# Binder substitutions against mouse Glyatl3

The target is glycine-N-acyltransferase-like protein 3 (Glyatl3) from Mus musculus.

Target sequence: MLVLKCSTKLFILENMLKSHFPESLKVYGAVMNINRGNPFQKEVVLDSWPNFKVIITRREREAETDNLDHYTNAYAVFYKDIRAYQQLLEEHDVINWDQVFQIQGLQSELYAASKAVAKARLLDLDINLASFKAVHFSPVSSVPDHSFLTGPTPRLTYLSVSDADLLNRTWSRGGNQQCLRYLANLIACFPSVCVRDEKGNPVSWGITDQFATMCHGYTLPDHRRKGYSRLVALTLARKLQSRGFPSQGNVLDDNLASINLLKSVQAEFLPCRFHRLILTPAAFSRQAHL

Starting binder, the first reference: SEPIEVYVVLTSPDGQETEYVFEVSPEMSVREVLEFIAKMFGFDPSKFRLTFDGEPLPLDQPLSDLGIEPGATLRIELKE

Modelled complex:
């Protein structure tokens, strides 16, 4: 087990990960953010250097202050050899198993391998798998063409931390204090795009997460069918591309509105899926009933 | 001083124009305004210029010195 701290080696790693797209995209996004001020206090764990078979990005242990904040306490994984992934997690303290957390990646064996590790370590935990379509925006023109817009001239800007409450209330899995803090941190740390009304209130927006993934795209019901969601998606993708990020996204199979939006902007659906595991120790589940 | 709203026009490769509202400070230099817009849209500001009333704006002057008032229309154009 090696924690890669050297800035020169981390920039070399960032470039090496490009040859492993699309499967390395989540780790790549995390490494890019580590190399650009590391606002989410993450670190890189490898089995070896430079000939690695496994890369895991994790929060620094000092930064893990809330055992229930699984959106923040998320691990991104890329492996060249699934057995090396299992061995690294079985033999070393790579993962803090005494919390609710996520494991994320773009490789199909991730769930089965992670479940096998939990079993080998005799852990009593629940693993919830969600599987998503993975998308990437094709290079967007440096000169925007937004002829699809209707209605008033859009007031285009970015979100502020005070807007996190609105995002939390409109998020299907949101509405609690942990999600509020998580969303506030994403807005504070990473790029966003927003359309505001005349009173300055957000009416359409999109943000990015700690893995450089475009997420939380939303348009208020009364402001739909004006082209705002397309404007936000294209503008955020262009902003990310100009900074060298892959402009990636994830969408559930049953989210037809988002799939149709992505098709309308000619986003590329990748030949892999995004896998998100939420791991809940049994002790945390039994405590929640009171 | 108090921020002003300006219109910013971008022209697509096929000649279609799209207009946006931006809030800027009159004390901002033309360079700062161009860089702010470029950061929002994700383009390389070194390849573009701002024009007002058909004339290129000097990069190192503040908007207030150039007669840019609230509601003014600025255009982003390729240099080359």
């Amino acid at each position: 087990m090696l924690v890669l701290k050297c800035s020169t080696k981390l920039f070399i790693l960032e470039n090496m990960l490009k040859s492993h797209f699309p499967e390395s995209l989540k780790v790549y996004g995390a490494v890019m953010n580590i190399n650009r001020g590391n606002p989410f206090q993450k670190e890189v764990v490898l089995d070896s250097w430079p000939n690695f078979k496994v890369i895991i990005t994790r929060r620094e242990r000092e930064a893990e202050t809330d055992n229930l904040d699984h959106y923040t306490n998320a691990y991104a994984v890329f492996y060249k050899d699934i057995r090396a992934y299992q061995q690294l997690l079985e033999e070393h303290d790579v993962i803090n198993w005494d919390q609710v957390f996520q494991i994320q990646g773009l490789q199909s064996e991730l769930y089965a391998a992670s479940k096998a590790v939990a079993k080998a370590r005799l852990l009593d935990l629940d693993i919830n798998l969600a599987s998503f379509k993975a998308v990437h925006f094709s290079p967007v023109s440096s000169v925007p063409d937004h002829s699809f817009l209707t209605g008033p001239t859009p007031r285009l800007t970015y979100l502020s931390v005070s807007d996190a409450d609105l995002l939390n209330r409109t998020w299907s899995r949101g509405g609690n204090q942990q999600c509020l803090r998580y969303l506030a941190n994403l807005i504070a740390c990473f790029p966003s795009v927003c359309v505001r009304d005349e009173k300055g209130n957000p009416v359409s927006w999109g943000i990015t997460d700690q893995f450089a993934t475009m997420c939380h795209g939303y348009t208020l019901p009364d402001h739909r069918r004006k082209g705002y969601s397309r404007l936000v998606a294209l503008t955020l993708a262009r902003k990310l591309q100009s900074r060298g990020f892959p402009s990636q996204g994830n969408v559930l199979d049953d989210n037809l509105a988002s799939i149709n939006l992505l098709k309308s902007v000619q986003a590329e659906f990748l030949p892999c899926r995004f896998h998100r595991l939420i791991l809940t120790p049994a002790a945390f589940s039994r405590q929640a009933h009171l | 001083s108090e921020p002003i709203e300006v219109y910013v026009v971008l022209t697509s490769p096929d000649g279609q124009e799209t207009e946006y509202v931006f809030e800027v400070s009159p004390e901002m230099s033309v360079r700062e305004v161009l860089e702010f817009i470029a950061k929002m849209f994700g383009f390389d500001p070194s390849k573009f210029r701002l024009t007002f009333d058909g004339e290129p704006l000097p990069l190192d002057q503040p908007l207030s010195d150039l007669g840019i008032e609230p509601g003014a229309t600025l255009r982003i154009e390729l240099k080359e």

However plausible they seem, all structures and binding effects here are computed, not measured.

## Candidate 1

Q: True or false: with M40W and F43S, the binder is predicted to bind less well than the reference.

A: True. These substitutions enlarge a side chain in the binder's first helix and remove an aromatic ring from a loop. Neither design has a reliable placement on the target, so contacts cannot explain the decline.

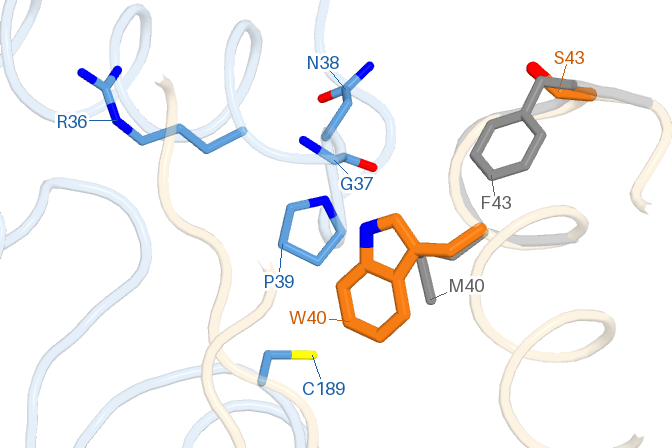
M40W and F43S near target Arg36, Pro39 and Cys189, with the old binder overlaid on the new pose, old side chains gray, new ones orange and target residues blue. Each close-up shows one of several predicted models, with close polar atoms joined by dashes; the text counts only contacts that most of the models share.

## Candidate 2

Q: Is predicted binding better after M40Y and F41M, or not?

A: It is worse. Both substitutions lie in the binder's first helix, but how the binder docks remains uncertain, leaving the cause open. The starting design stays the reference.

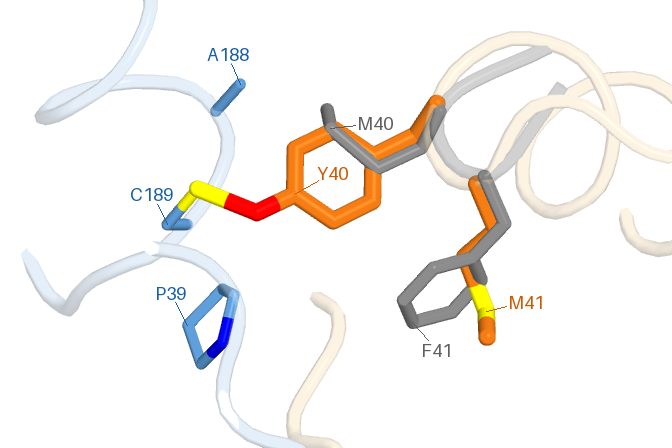
M40Y and F41M, with binders overlaid, near target Pro39, Ala188 and Cys189.

## Candidate 3

Q: Is modelled binding diminished in the variant carrying Q16R and M40F?

A: No, it is greatly enhanced, and this becomes the reference. A well-defined pose now appears. On the binder's second strand, Arg16 forms a salt bridge with target Asp145 and both touches and hydrogen-bonds to Ser147. Binder Phe40 nestles against target Leu156, Thr157, Tyr158, Val193 and Thr235, with a backbone hydrogen bond to Lys239.

A phenyl ring plausibly suits that largely nonpolar patch, as a positive charge suits aspartate, but the substitutions arrive together and neither earns sole credit.

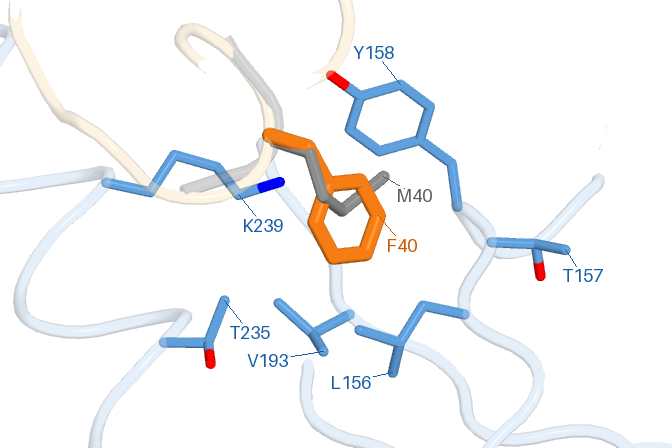
M40F among target Leu156, Thr157, Tyr158, Val193, Thr235 and Lys239.

## Candidate 4

Q: With F40D, would the binder be expected to hold the target more firmly?

A: No, far less firmly. The ring that rests against the patch around target Tyr158 and Val193 is gone, and so is any dependable pose. Aspartate is probably too short to cover this surface, and its charge is costly to bury.

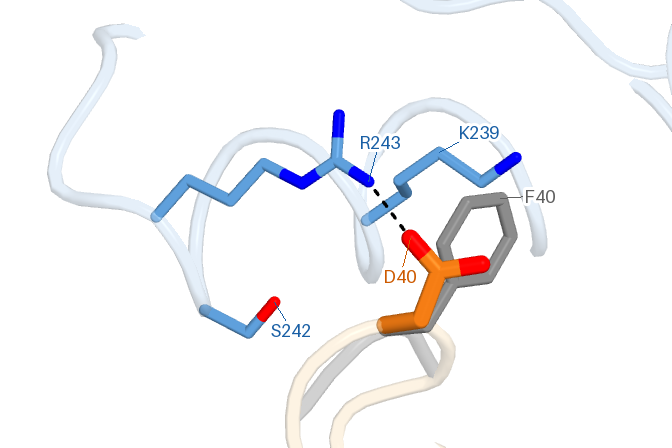
F40D, with binders overlaid, near target Lys239, Ser242 and Arg243.

## Candidate 5

Q: True or false: with V21D, predicted binding falls below that of the reference.

A: True, by a wide margin. In the reference, binder Val21 on the second strand lies against target Thr153 and Arg155, while its backbone hydrogen-bonds to those of Pro154 and Leu156. With aspartate, no clear pose emerges. Valine favors strand geometry and aspartate does not, so the substitution may undermine this pairing.

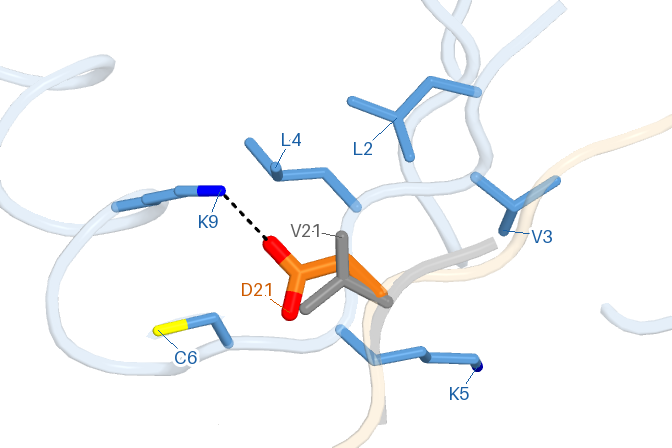
V21D, with binders overlaid, near target Leu2 through Cys6 and Lys9.

## Candidate 6

Q: Is computed binding better after R16Q and T18I, or not?

A: It is much worse. On the binder's second strand, glutamine removes the charge that pairs with target Asp145, and isoleucine replaces the threonine touching target His146. Docking becomes uncertain. Losing the salt bridge may matter, but the two effects cannot be separated.

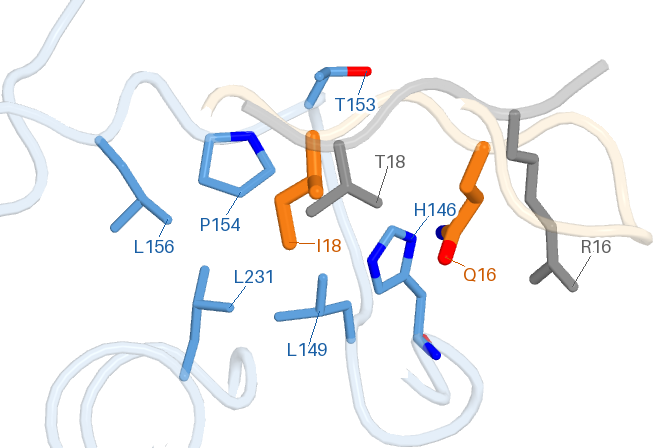
T18I and R16Q, with binders overlaid, near target His146, Leu149 and Pro154.

## Candidate 7

Q: Is predicted binding diminished in the V21N variant?

A: Yes, severely. Binder Val21's contacts along target Thr153 to Leu156 again give way to an unresolved pose. Asparagine is neutral, so charge alone cannot explain both losses here. The position seems to need a nonpolar, strand-favoring side chain.

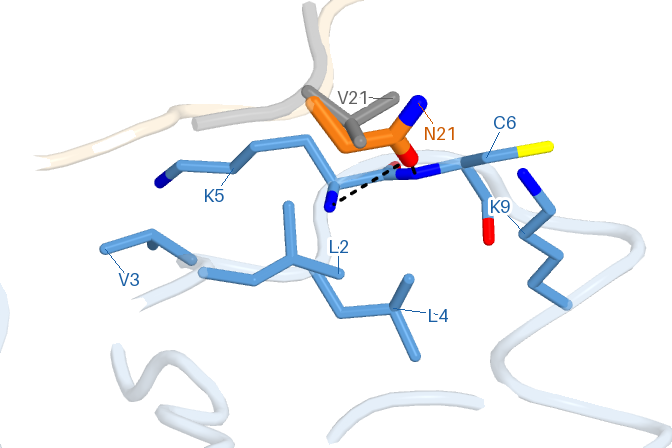
V21N, with binders overlaid, near target Leu2 through Cys6 and Lys9.

## Candidate 8

Q: Would V21I give the binder a firmer predicted hold?

A: Yes, and it is carried into the new reference. Like valine, binder Ile21 contacts target Thr153 and Arg155 and pairs with the backbone at Pro154 and Leu156. Isoleucine keeps the branched shape that suits a strand and adds one carbon. It may fit more snugly, though the unchanged partners do not establish why.

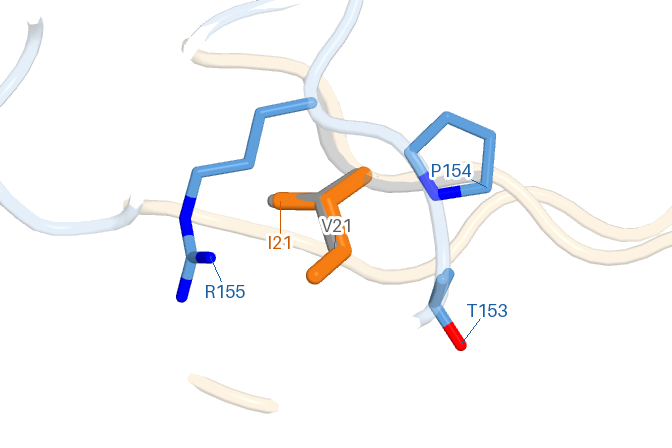
V21I beside target Thr153, Pro154 and Arg155.

## Candidate 9

Q: True or false: with S12T and G42N, the modelled binder no longer binds as well as the reference.

A: True, it binds less well. On the binder's first strand, Thr12 touches target Asp145 as serine does. Binder loop residue Gly42 only grazes the target, whereas Asn42 meets target Arg238, Gln241 and Ser242 and hydrogen-bonds to the backbones of Val140 and Ser242.

Further contacts form elsewhere, but binder Arg16, Thr18 and Tyr20 lose packing against target Ser147, His146 and Leu156, respectively. These second-strand losses may outweigh the gains.

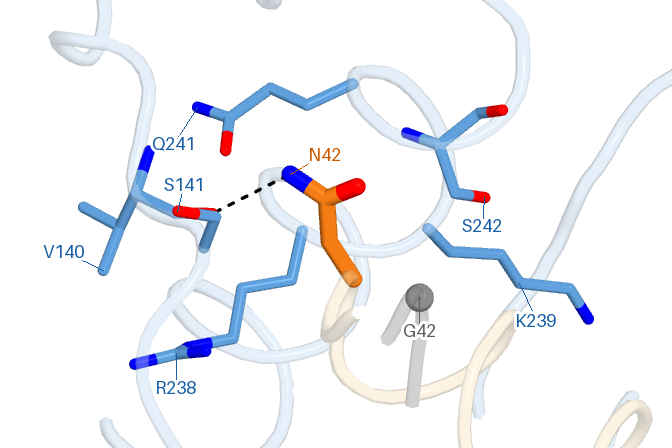
G42N beside target Val140, Arg238, Gln241 and Ser242.

## Candidate 10

Q: Does predicted binding improve after S12L and Y20M, or not?

A: It worsens sharply. Binder Leu12 keeps serine's contact with target Asp145 and adds Val143. On the second strand, binder Tyr20 hydrogen-bonds to target His146 and lies against His146, Pro154 and Leu156, while Met20 retains only Leu156. Losing the ring and its hydroxyl is a plausible cause, although Y20M is not tested alone.

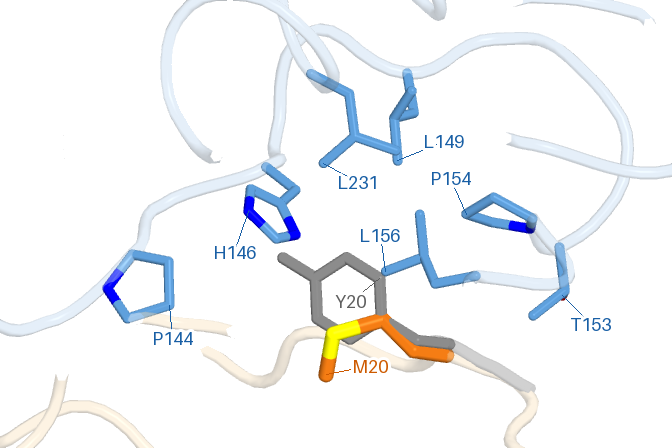
Y20M near target His146, Pro154, Leu156 and Leu231.

## Candidate 11

Q: Is computed binding diminished in the variant with R16H and E19Y?

A: No, it is slightly enhanced, and both substitutions join the reference. Where binder Arg16 leans on target Ser147, His16 hydrogen-bonds to Asp145. Along the same binder strand, Tyr19 gives up glutamate's hydrogen bond to target Thr153 and only brushes Thr153 and Pro154.

Elsewhere, binder Leu10 and Leu78 reach target Val143, Phe43 reaches target Arg238, and Lys39 no longer sits near the like-charged target Arg243, although binder Phe41 loses some packing. The small gain may therefore be indirect, and cannot be assigned to either substitution.

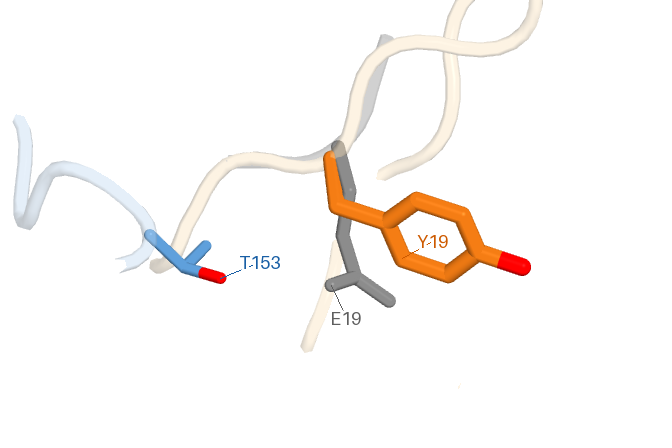
E19Y beside target Thr153.

## Candidate 12

Q: Given I21D and F43Q, would the binder be expected to grip more firmly?

A: No, far less firmly. The binder adopts a different pose. Its Asp21 leaves isoleucine's site at target Thr153 to Leu156 for the target's N-terminus, pairing with the backbone at Val3 and Cys6 and forming a salt bridge with Lys9. Binder Phe43 rests on target Pro144 and Arg238, but Gln43 finds no lasting partner. The result echoes V21D, though both substitutions may contribute.

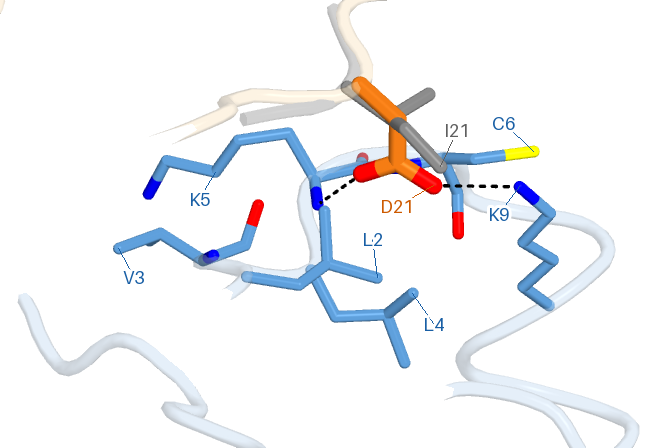
I21D, with binders overlaid, near target Leu2 through Cys6 and Lys9.

## Candidate 13

Q: True or false: F40D with F48W leaves predicted binding weaker than the reference's.

A: True, much weaker. The binder gives up Phe40's fit around target Tyr158, while a bulkier ring replaces third-strand Phe48, which touches target Val143. No trustworthy pose remains. F40D alone is already damaging, so this says little about tryptophan.

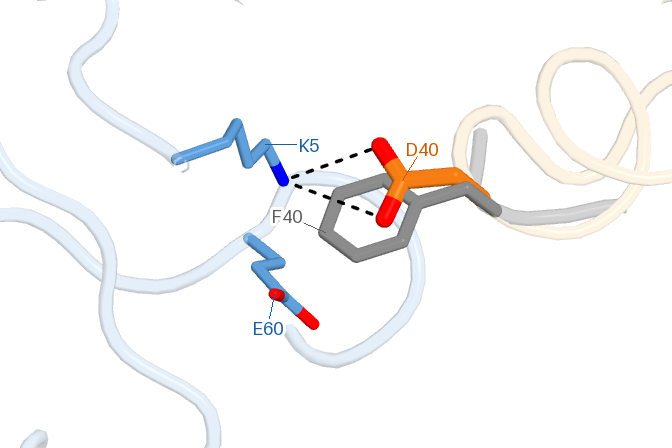
F40D, with binders overlaid, near target Lys5 and Glu60.

## Candidate 14

Q: Is modelled binding better after T11M and G42Q, or not?

A: It is far worse. Binder position 11, on the first strand, hardly reaches target Val143 either way. Unlike glycine, binder Gln42 presses against target Lys239 and Ser242 and hydrogen-bonds to the latter. Binder His16 and Phe41 gain packing, while Leu10, Thr18 and Phe43 lose some. A side chain at 42 may shift the binder, but these exchanges do not clearly explain so large a drop.

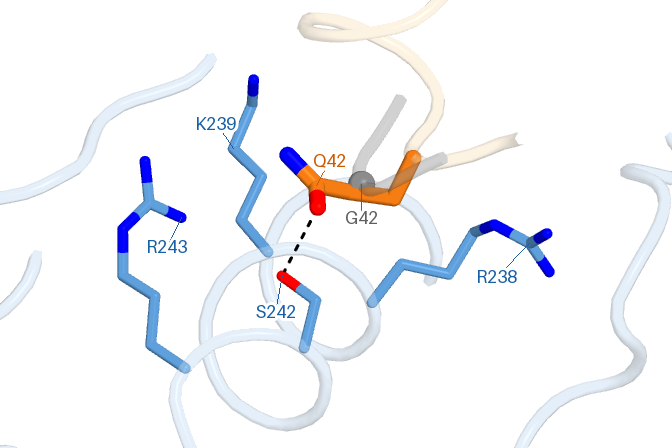
G42Q beside target Arg238, Lys239, Ser242 and Arg243.

## What the target wants

Candidate 11 is the best overall, with far better predicted binding than the start. It carries Q16H, E19Y, V21I and M40F.

Final sequence: SEPIEVYVVLTSPDGHETYYIFEVSPEMSVREVLEFIAKFFGFDPSKFRLTFDGEPLPLDQPLSDLGIEPGATLRIELKE

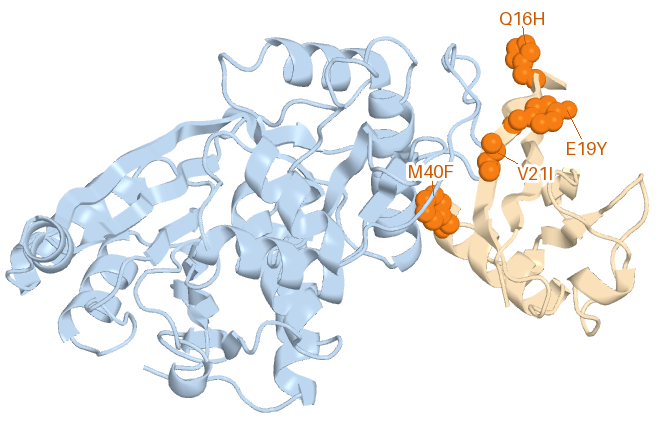
The final complex, with the target pale blue, the binder pale orange and side chains that differ from the start as orange spheres.

The predictions favor two anchors on the binder. One is phenylalanine at 40, against the patch around target Leu156, Tyr158 and Val193. The other is a branched nonpolar residue at 21, preferably isoleucine, whose backbone pairs with target Pro154 and Leu156.

With less certainty, because the evidence comes from paired substitutions, they favor binder Tyr20 against target His146, histidine or arginine at 16 facing target Asp145, glycine at 42, and Phe43 against target Pro144 and Arg238.

They argue against aspartate at binder position 40, aspartate or asparagine at 21, and possibly amide side chains at 42, where added local contacts come with lost packing elsewhere.